# Mutating a minibinder against the cell wall assembly regulator SMI1

The target was the cell wall assembly regulator SMI1 from Actinomycetospora, or possibly one domain of it.

Target sequence: MTNGRQPLSSFPRGSARGGVPDDELRVAWTRWLGILRTRGWDPTPVLRPGAAPSSIAAAEQTVGYALPDPVRALYAITDGQESPADTGGPVLFPARTFCRLDHAVALWRGREQDDRWPLGEGTDGGLLLLDEAGRVVGSDARELAAGIVDYLALLSVAELDGPSRTEAVGAVLWDAPALR

Starting minibinder sequence: SSEERRELIEMIMNMMVYFIEASDIGEDADELFEEFLELLRERGIDLDEEFERRLKALFRGSFAYWRELRAAQ

All structures and binding effects described here were predicted by computation, and none was measured.

Mutant 1. R5N gave a predicted loss in binding. Arg5, on the binder's first helix, had rested against target Asp161 and formed a salt bridge with it. Asparagine is shorter and uncharged, so it could not supply that pairing, and the mutant could not be placed reliably on the target. The starting design remained the parent sequence.

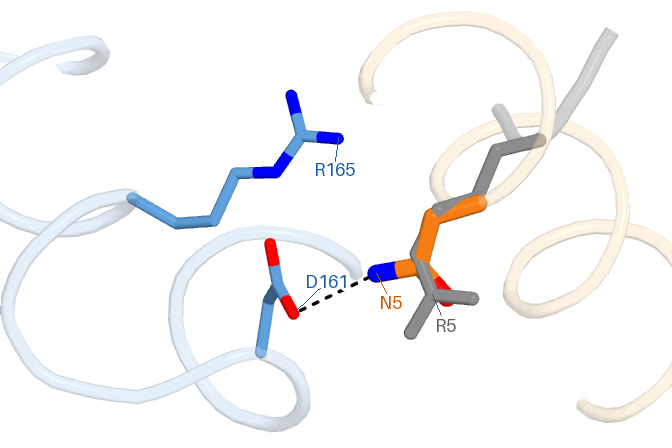
R5N near target Asp161 and Arg165, with the old side chain in gray, the new one in orange and target residues in blue. The close-ups each come from a single predicted structure, whose polar contacts are dashed; the text counts only contacts that most of the models share.

Mutant 2. With R43E+F51L, the modelled interaction got stronger. On the binder's second helix, Arg43 had only grazed target Leu8 and Ser9, whereas Glu43 settled against Leu8. On the third helix, Leu51 kept the nonpolar contact that Phe51 had made with target Leu160. Binder Arg6 also reached target Leu154, and binder Arg54 gained a hydrogen bond to the backbone of target Glu159. Neither mutation could be credited alone, and both entered the parent sequence.

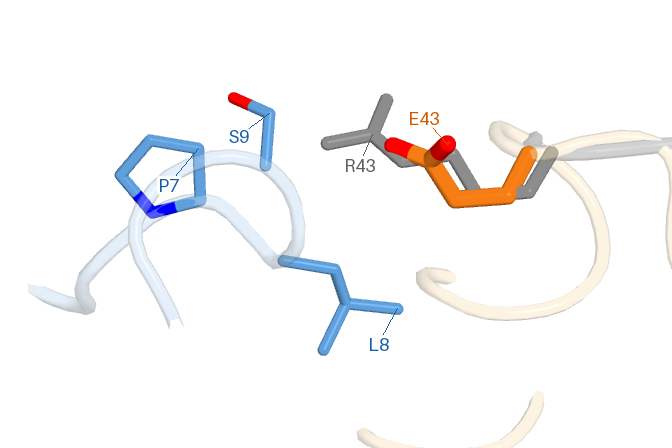
R43E with target Pro7, Leu8 and Ser9.

Mutant 3. V17Y was predicted to diminish binding and was dropped. Valine at this first-helix position had fitted against target Val27 and Thr30. With tyrosine, no dependable binding arrangement emerged, perhaps because a large ring could not fit where a small branched side chain had met the target helix.

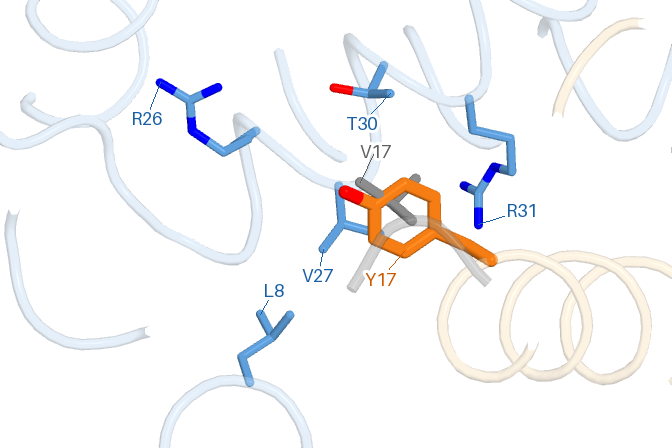
V17Y with target Leu8, Arg26, Val27, Thr30 and Arg31.

Mutant 4. R5E caused a large predicted loss and was discarded. It replaced the binder's salt-bridge partner for target Asp161 with another negative charge, and the binder's placement became uncertain. Removing the positive charge in R5N had been costly and reversing it cost more, which suggested that charge complementarity mattered here.

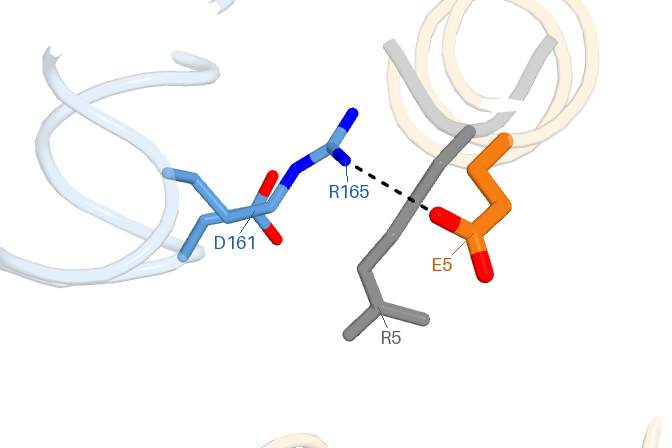
R5E with target Asp161 and Arg165.

Mutant 5. Computed binding went up with G61N. Gly61, in the binder's third helix, had scarcely reached target Gly34, Arg37 and Thr38, while asparagine lay against Arg37 and Thr38. A modest polar side chain may have filled the gap beside these polar residues. The gain came despite lost contacts between binder Arg5, Ile9 and Arg54 and target Asp161, Leu160 and Glu159, respectively. Asn61 joined the parent sequence.

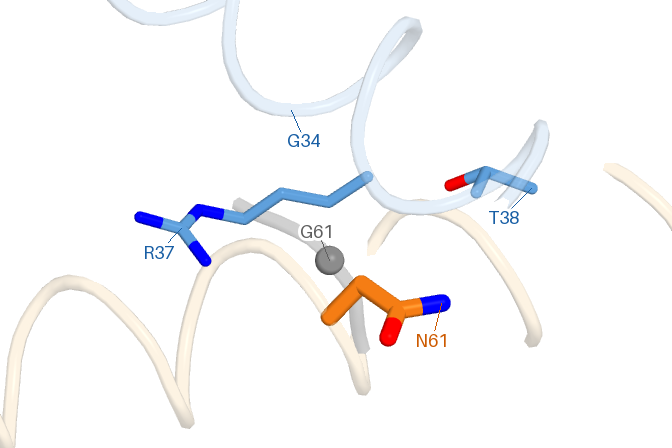
G61N with target Gly34, Arg37 and Thr38.

Mutant 6. F19K+A57F was expected to reduce affinity greatly and was not kept. Phe19, on the binder's first helix, had leaned on target Arg5, while Ala57, on the third, had just brushed target Thr38. The mutant had no well-defined position on the target. Lysine might have been repelled by the arginine, or the new ring might have crowded Thr38, but the two effects could not be separated.

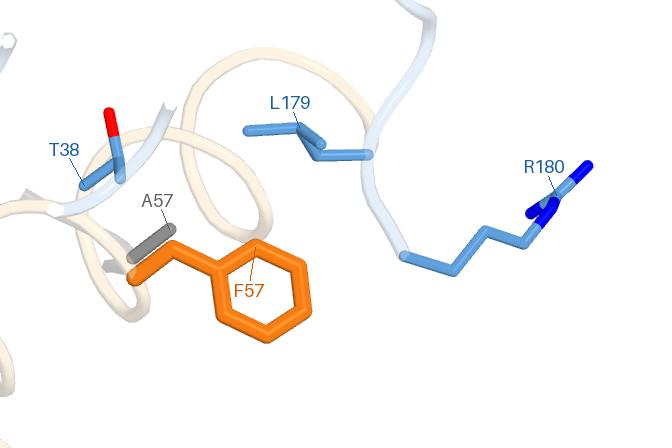
A57F with target Thr38, Leu179 and Arg180.

Mutant 7. R70A made the modelled interaction weaker, so the parent sequence stood. Neither arginine nor alanine made a lasting contact with the target from this site near the end of the binder's third helix. The contacts therefore did not explain the loss.

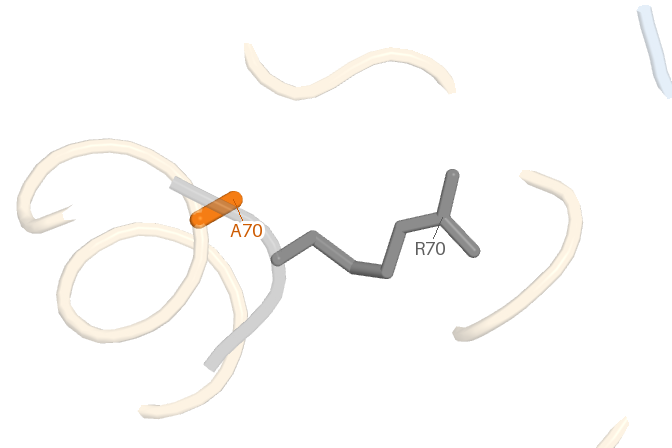
R70A, with no target residue close enough to be drawn.

Mutant 8. Computed binding went down sharply with L32I, which was rejected. Leu32, on the binder's second helix, had made only glancing contact with target Arg5, yet its isomer left the complex without a reliable structure. So light a contact hardly accounted for this. Isoleucine branches closer to the backbone and may have disturbed the binder's own helix packing.

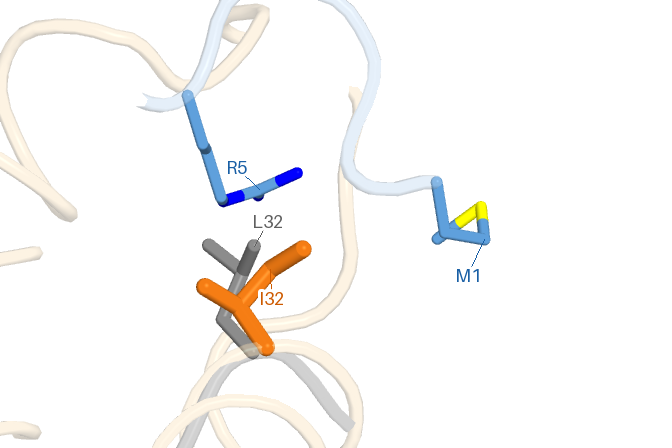
L32I with target Met1 and Arg5.

Mutant 9. L39Y led to a predicted loss and was set aside. Leu39, on the binder's second helix, had made a hydrophobic contact with target Leu8, but tyrosine found no steady partner. The binder shifted on the target, and its Asn61 gained a hydrogen bond to target Thr38. The larger ring may have been hard to accommodate in the original orientation.

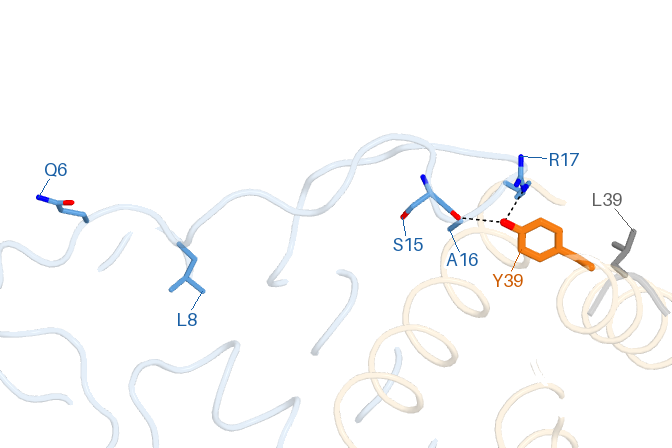
L39Y with target Gln6, Leu8, Ser15, Ala16 and Arg17.

Mutant 10. E35D was predicted to diminish binding severely and was not retained. Glu35, on the binder's second helix, had formed a salt bridge with target Arg5. Aspartate kept the charge, but the binding mode became uncertain. Being one methylene shorter, it may have lacked the reach for that bridge, and it is also less favorable in a helix.

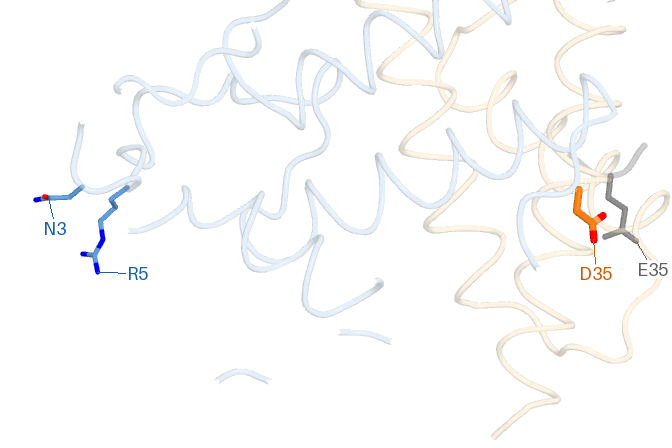
E35D with target Asn3 and Arg5.

Mutant 11. I9L+M11T was expected to reduce affinity, leaving the parent sequence unchanged. Both sites lay on the binder's first helix. Leu9 preserved isoleucine's contacts with target Val157 and Asp161, whereas the short Thr11 lost methionine's contact with target Arg13. Binder Arg5 regained its packing against Asp161. The missing Arg13 contact was a plausible cause, although neither mutation was tested alone.

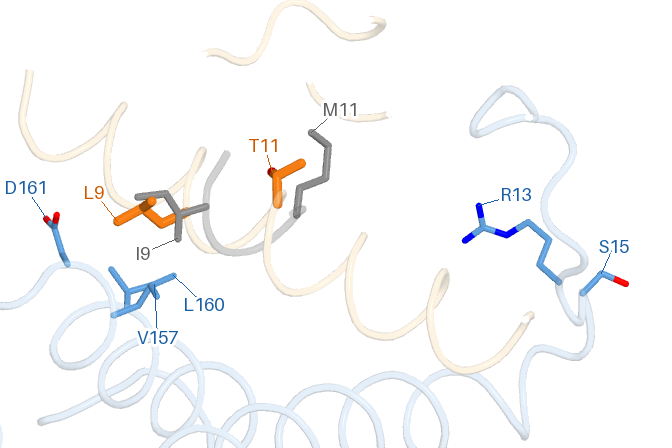
I9L+M11T with target Arg13, Ser15, Val157, Leu160 and Asp161.

Mutant 12. The modelled interaction got much weaker with L32D+L58S, and both mutations were dropped. Binder Leu58, on the third helix, had covered a nonpolar patch formed by target Gly34, Ile35 and Leu160, while binder Leu32 had only skimmed target Arg5. No trustworthy complex was obtained. Small, polar serine probably suited that patch poorly, but position 32 had already proved sensitive and could also have been responsible.

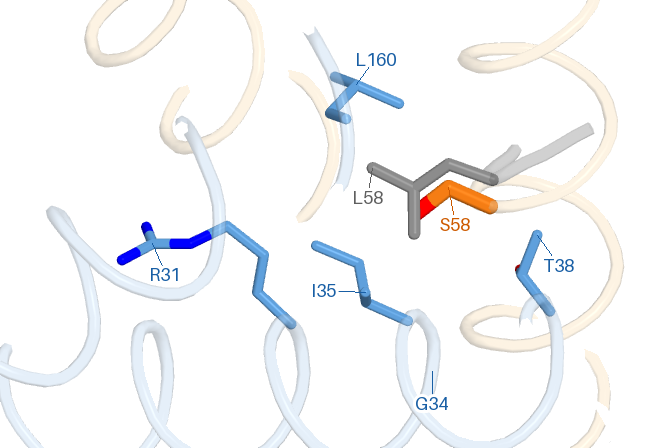
L58S with target Arg31, Gly34, Ile35, Thr38 and Leu160.

Mutant 13. R6E+N61Y produced a large predicted loss and was not carried forward. Binder Arg6, on the first helix, had lain across target Leu154 and Val157, and binder Asn61 against target Arg37 and Thr38. The mutant could not be positioned with confidence. Glutamate's shorter nonpolar stem and opposite charge, tyrosine's bulk, or both might have been at fault.

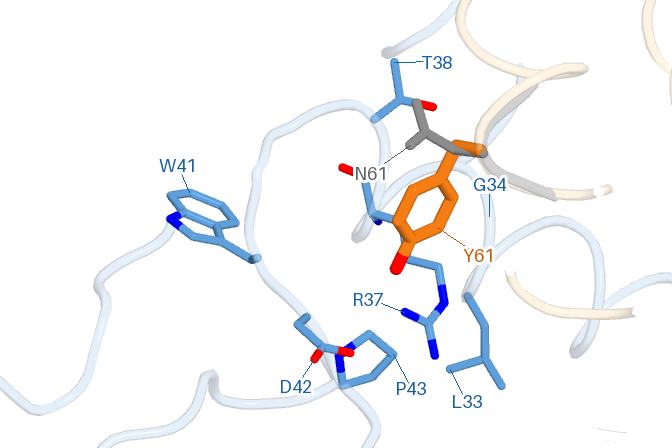
N61Y, laid onto the parent sequence's pose, with target Leu33, Gly34, Arg37, Thr38, Trp41, Asp42 and Pro43.

Mutant 14. R6I sent computed binding steeply down and was discarded. Although binder Arg6 had touched the hydrophobic target residues Leu154 and Val157, hydrophobic isoleucine gave no settled binding mode. Together with the previous mutant, this suggested that arginine's length or positive charge mattered, beyond simple nonpolar contact.

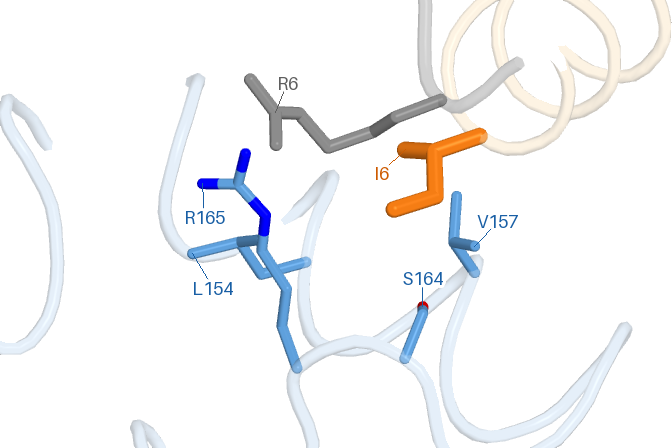
R6I with target Leu154, Val157, Ser164 and Arg165.

Mutant 15. For L55R the predicted loss was large, and leucine stayed. Leu55, on the binder's third helix, had been only marginally in contact with target Leu160. With arginine, the binder's location was unresolved. A long, charged side chain may have disrupted nonpolar packing beside Leu160 or within the binder itself.

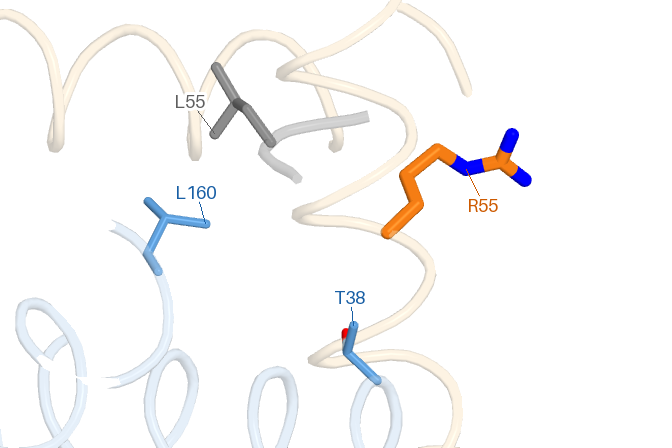
L55R, laid onto the parent sequence's pose, with target Thr38 and Leu160.

Mutant 16. E10D was predicted to boost binding greatly. Glu10, on the binder's first helix, had simply rested against target Ala153. Aspartate instead formed a salt bridge and a backbone hydrogen bond with target Arg31, and a hydrogen bond with target Ser15. Binder Asn14 also gained packing against Arg31, as did binder Arg5 against target Asp161. The shorter side chain apparently held its carboxylate at a better distance for these polar partners. Asp10 became part of the parent sequence.

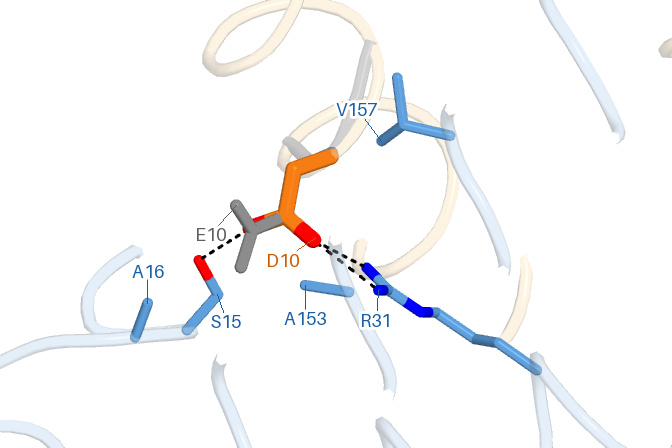
E10D with target Ser15, Ala16, Arg31, Ala153 and Val157.

Mutant 17. Computed binding went down with S23Y+L39Y, and the pair was not kept. Ser23, in a binder loop, had hardly touched target Arg5, whereas Tyr23 lay against target Arg5 and Phe11 and hydrogen-bonded to the backbone of Gln6. Tyr39 retained leucine's contact with target Leu8 and added Phe11. However, the binder shifted, as it had with L39Y alone. Binder Ala22 and Asn61 gained contacts with target Phe11 and Arg37, but binder Met11, Asn14 and Met15 lost their packing against target Arg13, Arg31 and Leu8, respectively. Those losses along the first helix may have outweighed the gains.

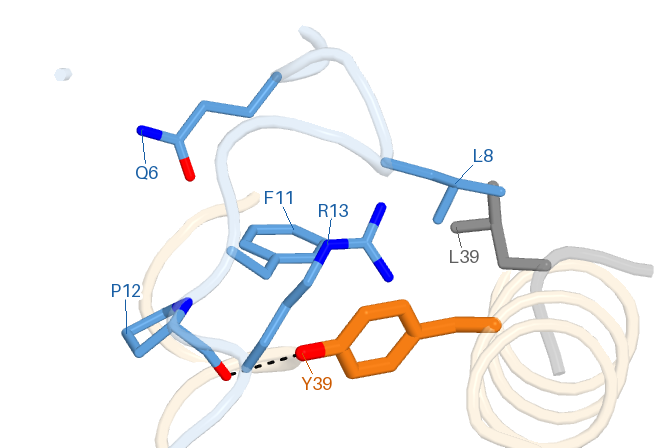
L39Y with target Gln6, Leu8, Phe11, Pro12 and Arg13.

Mutant 18. L58W left predicted binding essentially unchanged and was not adopted. Like leucine, binder Trp58 covered target Gly34 and Ile35, but it gave up Leu160 for packing against Arg31 and a hydrogen bond to that residue's backbone. Binder Ile9 and Asn61 gained contacts with target Leu160 and Thr38. Meanwhile, binder Asp10 lost its backbone hydrogen bond with Arg31, and binder Arg5 and Met13 lost packing against target Asp161 and Val157. The gains and losses seemed to cancel.

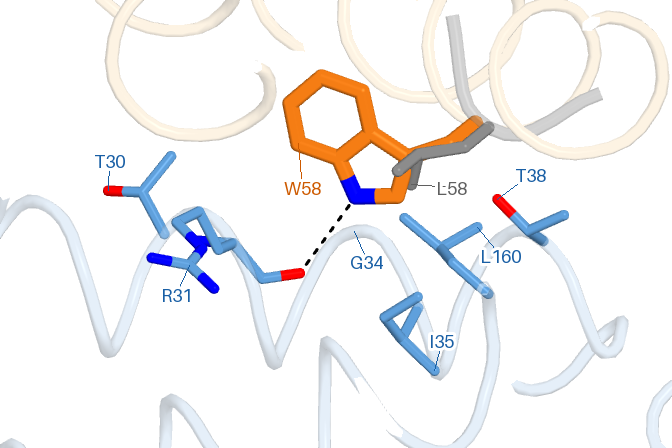
L58W with target Thr30, Arg31, Gly34, Ile35, Thr38 and Leu160.

The best design was mutant 16, which carried E10D+R43E+F51L+G61N. Its interface was modelled with confidence, and its predicted binding was far stronger than that of the starting design.

Final sequence: SSEERRELIDMIMNMMVYFIEASDIGEDADELFEEFLELLREEGIDLDEELERRLKALFRNSFAYWRELRAAQ

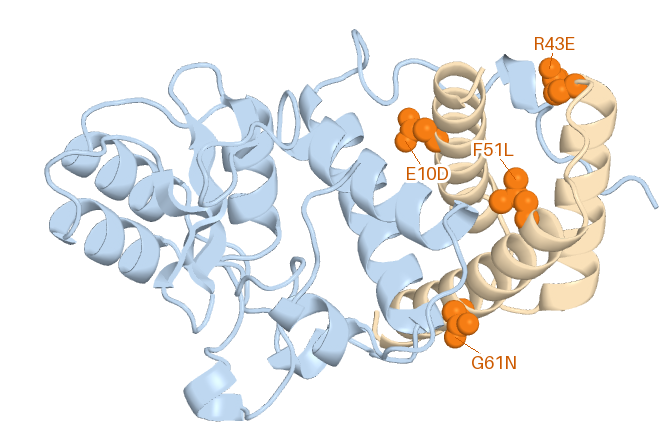
The final complex, with the target in pale blue, the binder in pale orange and the side chains that differ from the start as orange spheres.

The predictions favored a first helix that matched charges with the target: binder Arg5 with target Asp161, Glu21 with target Arg26, and the short Asp10 with target Arg31 and Ser15. Between these, binder Arg6, Ile9 and Met13 covered the surface around target Val157, while Asn14, the compact Val17 and the aromatic Tyr18 surrounded target Val27. Target Arg5 was met by binder Phe19, Glu27 and Glu35, with glutamate preferred over aspartate at position 35.

Elsewhere the predictions favored nonpolar side chains, with binder Phe36, Leu39 and Leu40 against target Leu8, and Leu51 and Leu58 against target Leu160. Tryptophan was tolerated at position 58. Asparagine was preferred to glycine at binder position 61, although neither it nor Glu43 kept a steady target contact in the final model. The changes to avoid in the binder were replacing Arg5 or Arg6, placing tyrosine at 17 or 39, and shortening Glu35. Binder Leu32, Leu55 and Arg70 also appeared worth preserving, despite touching the target little or not at all.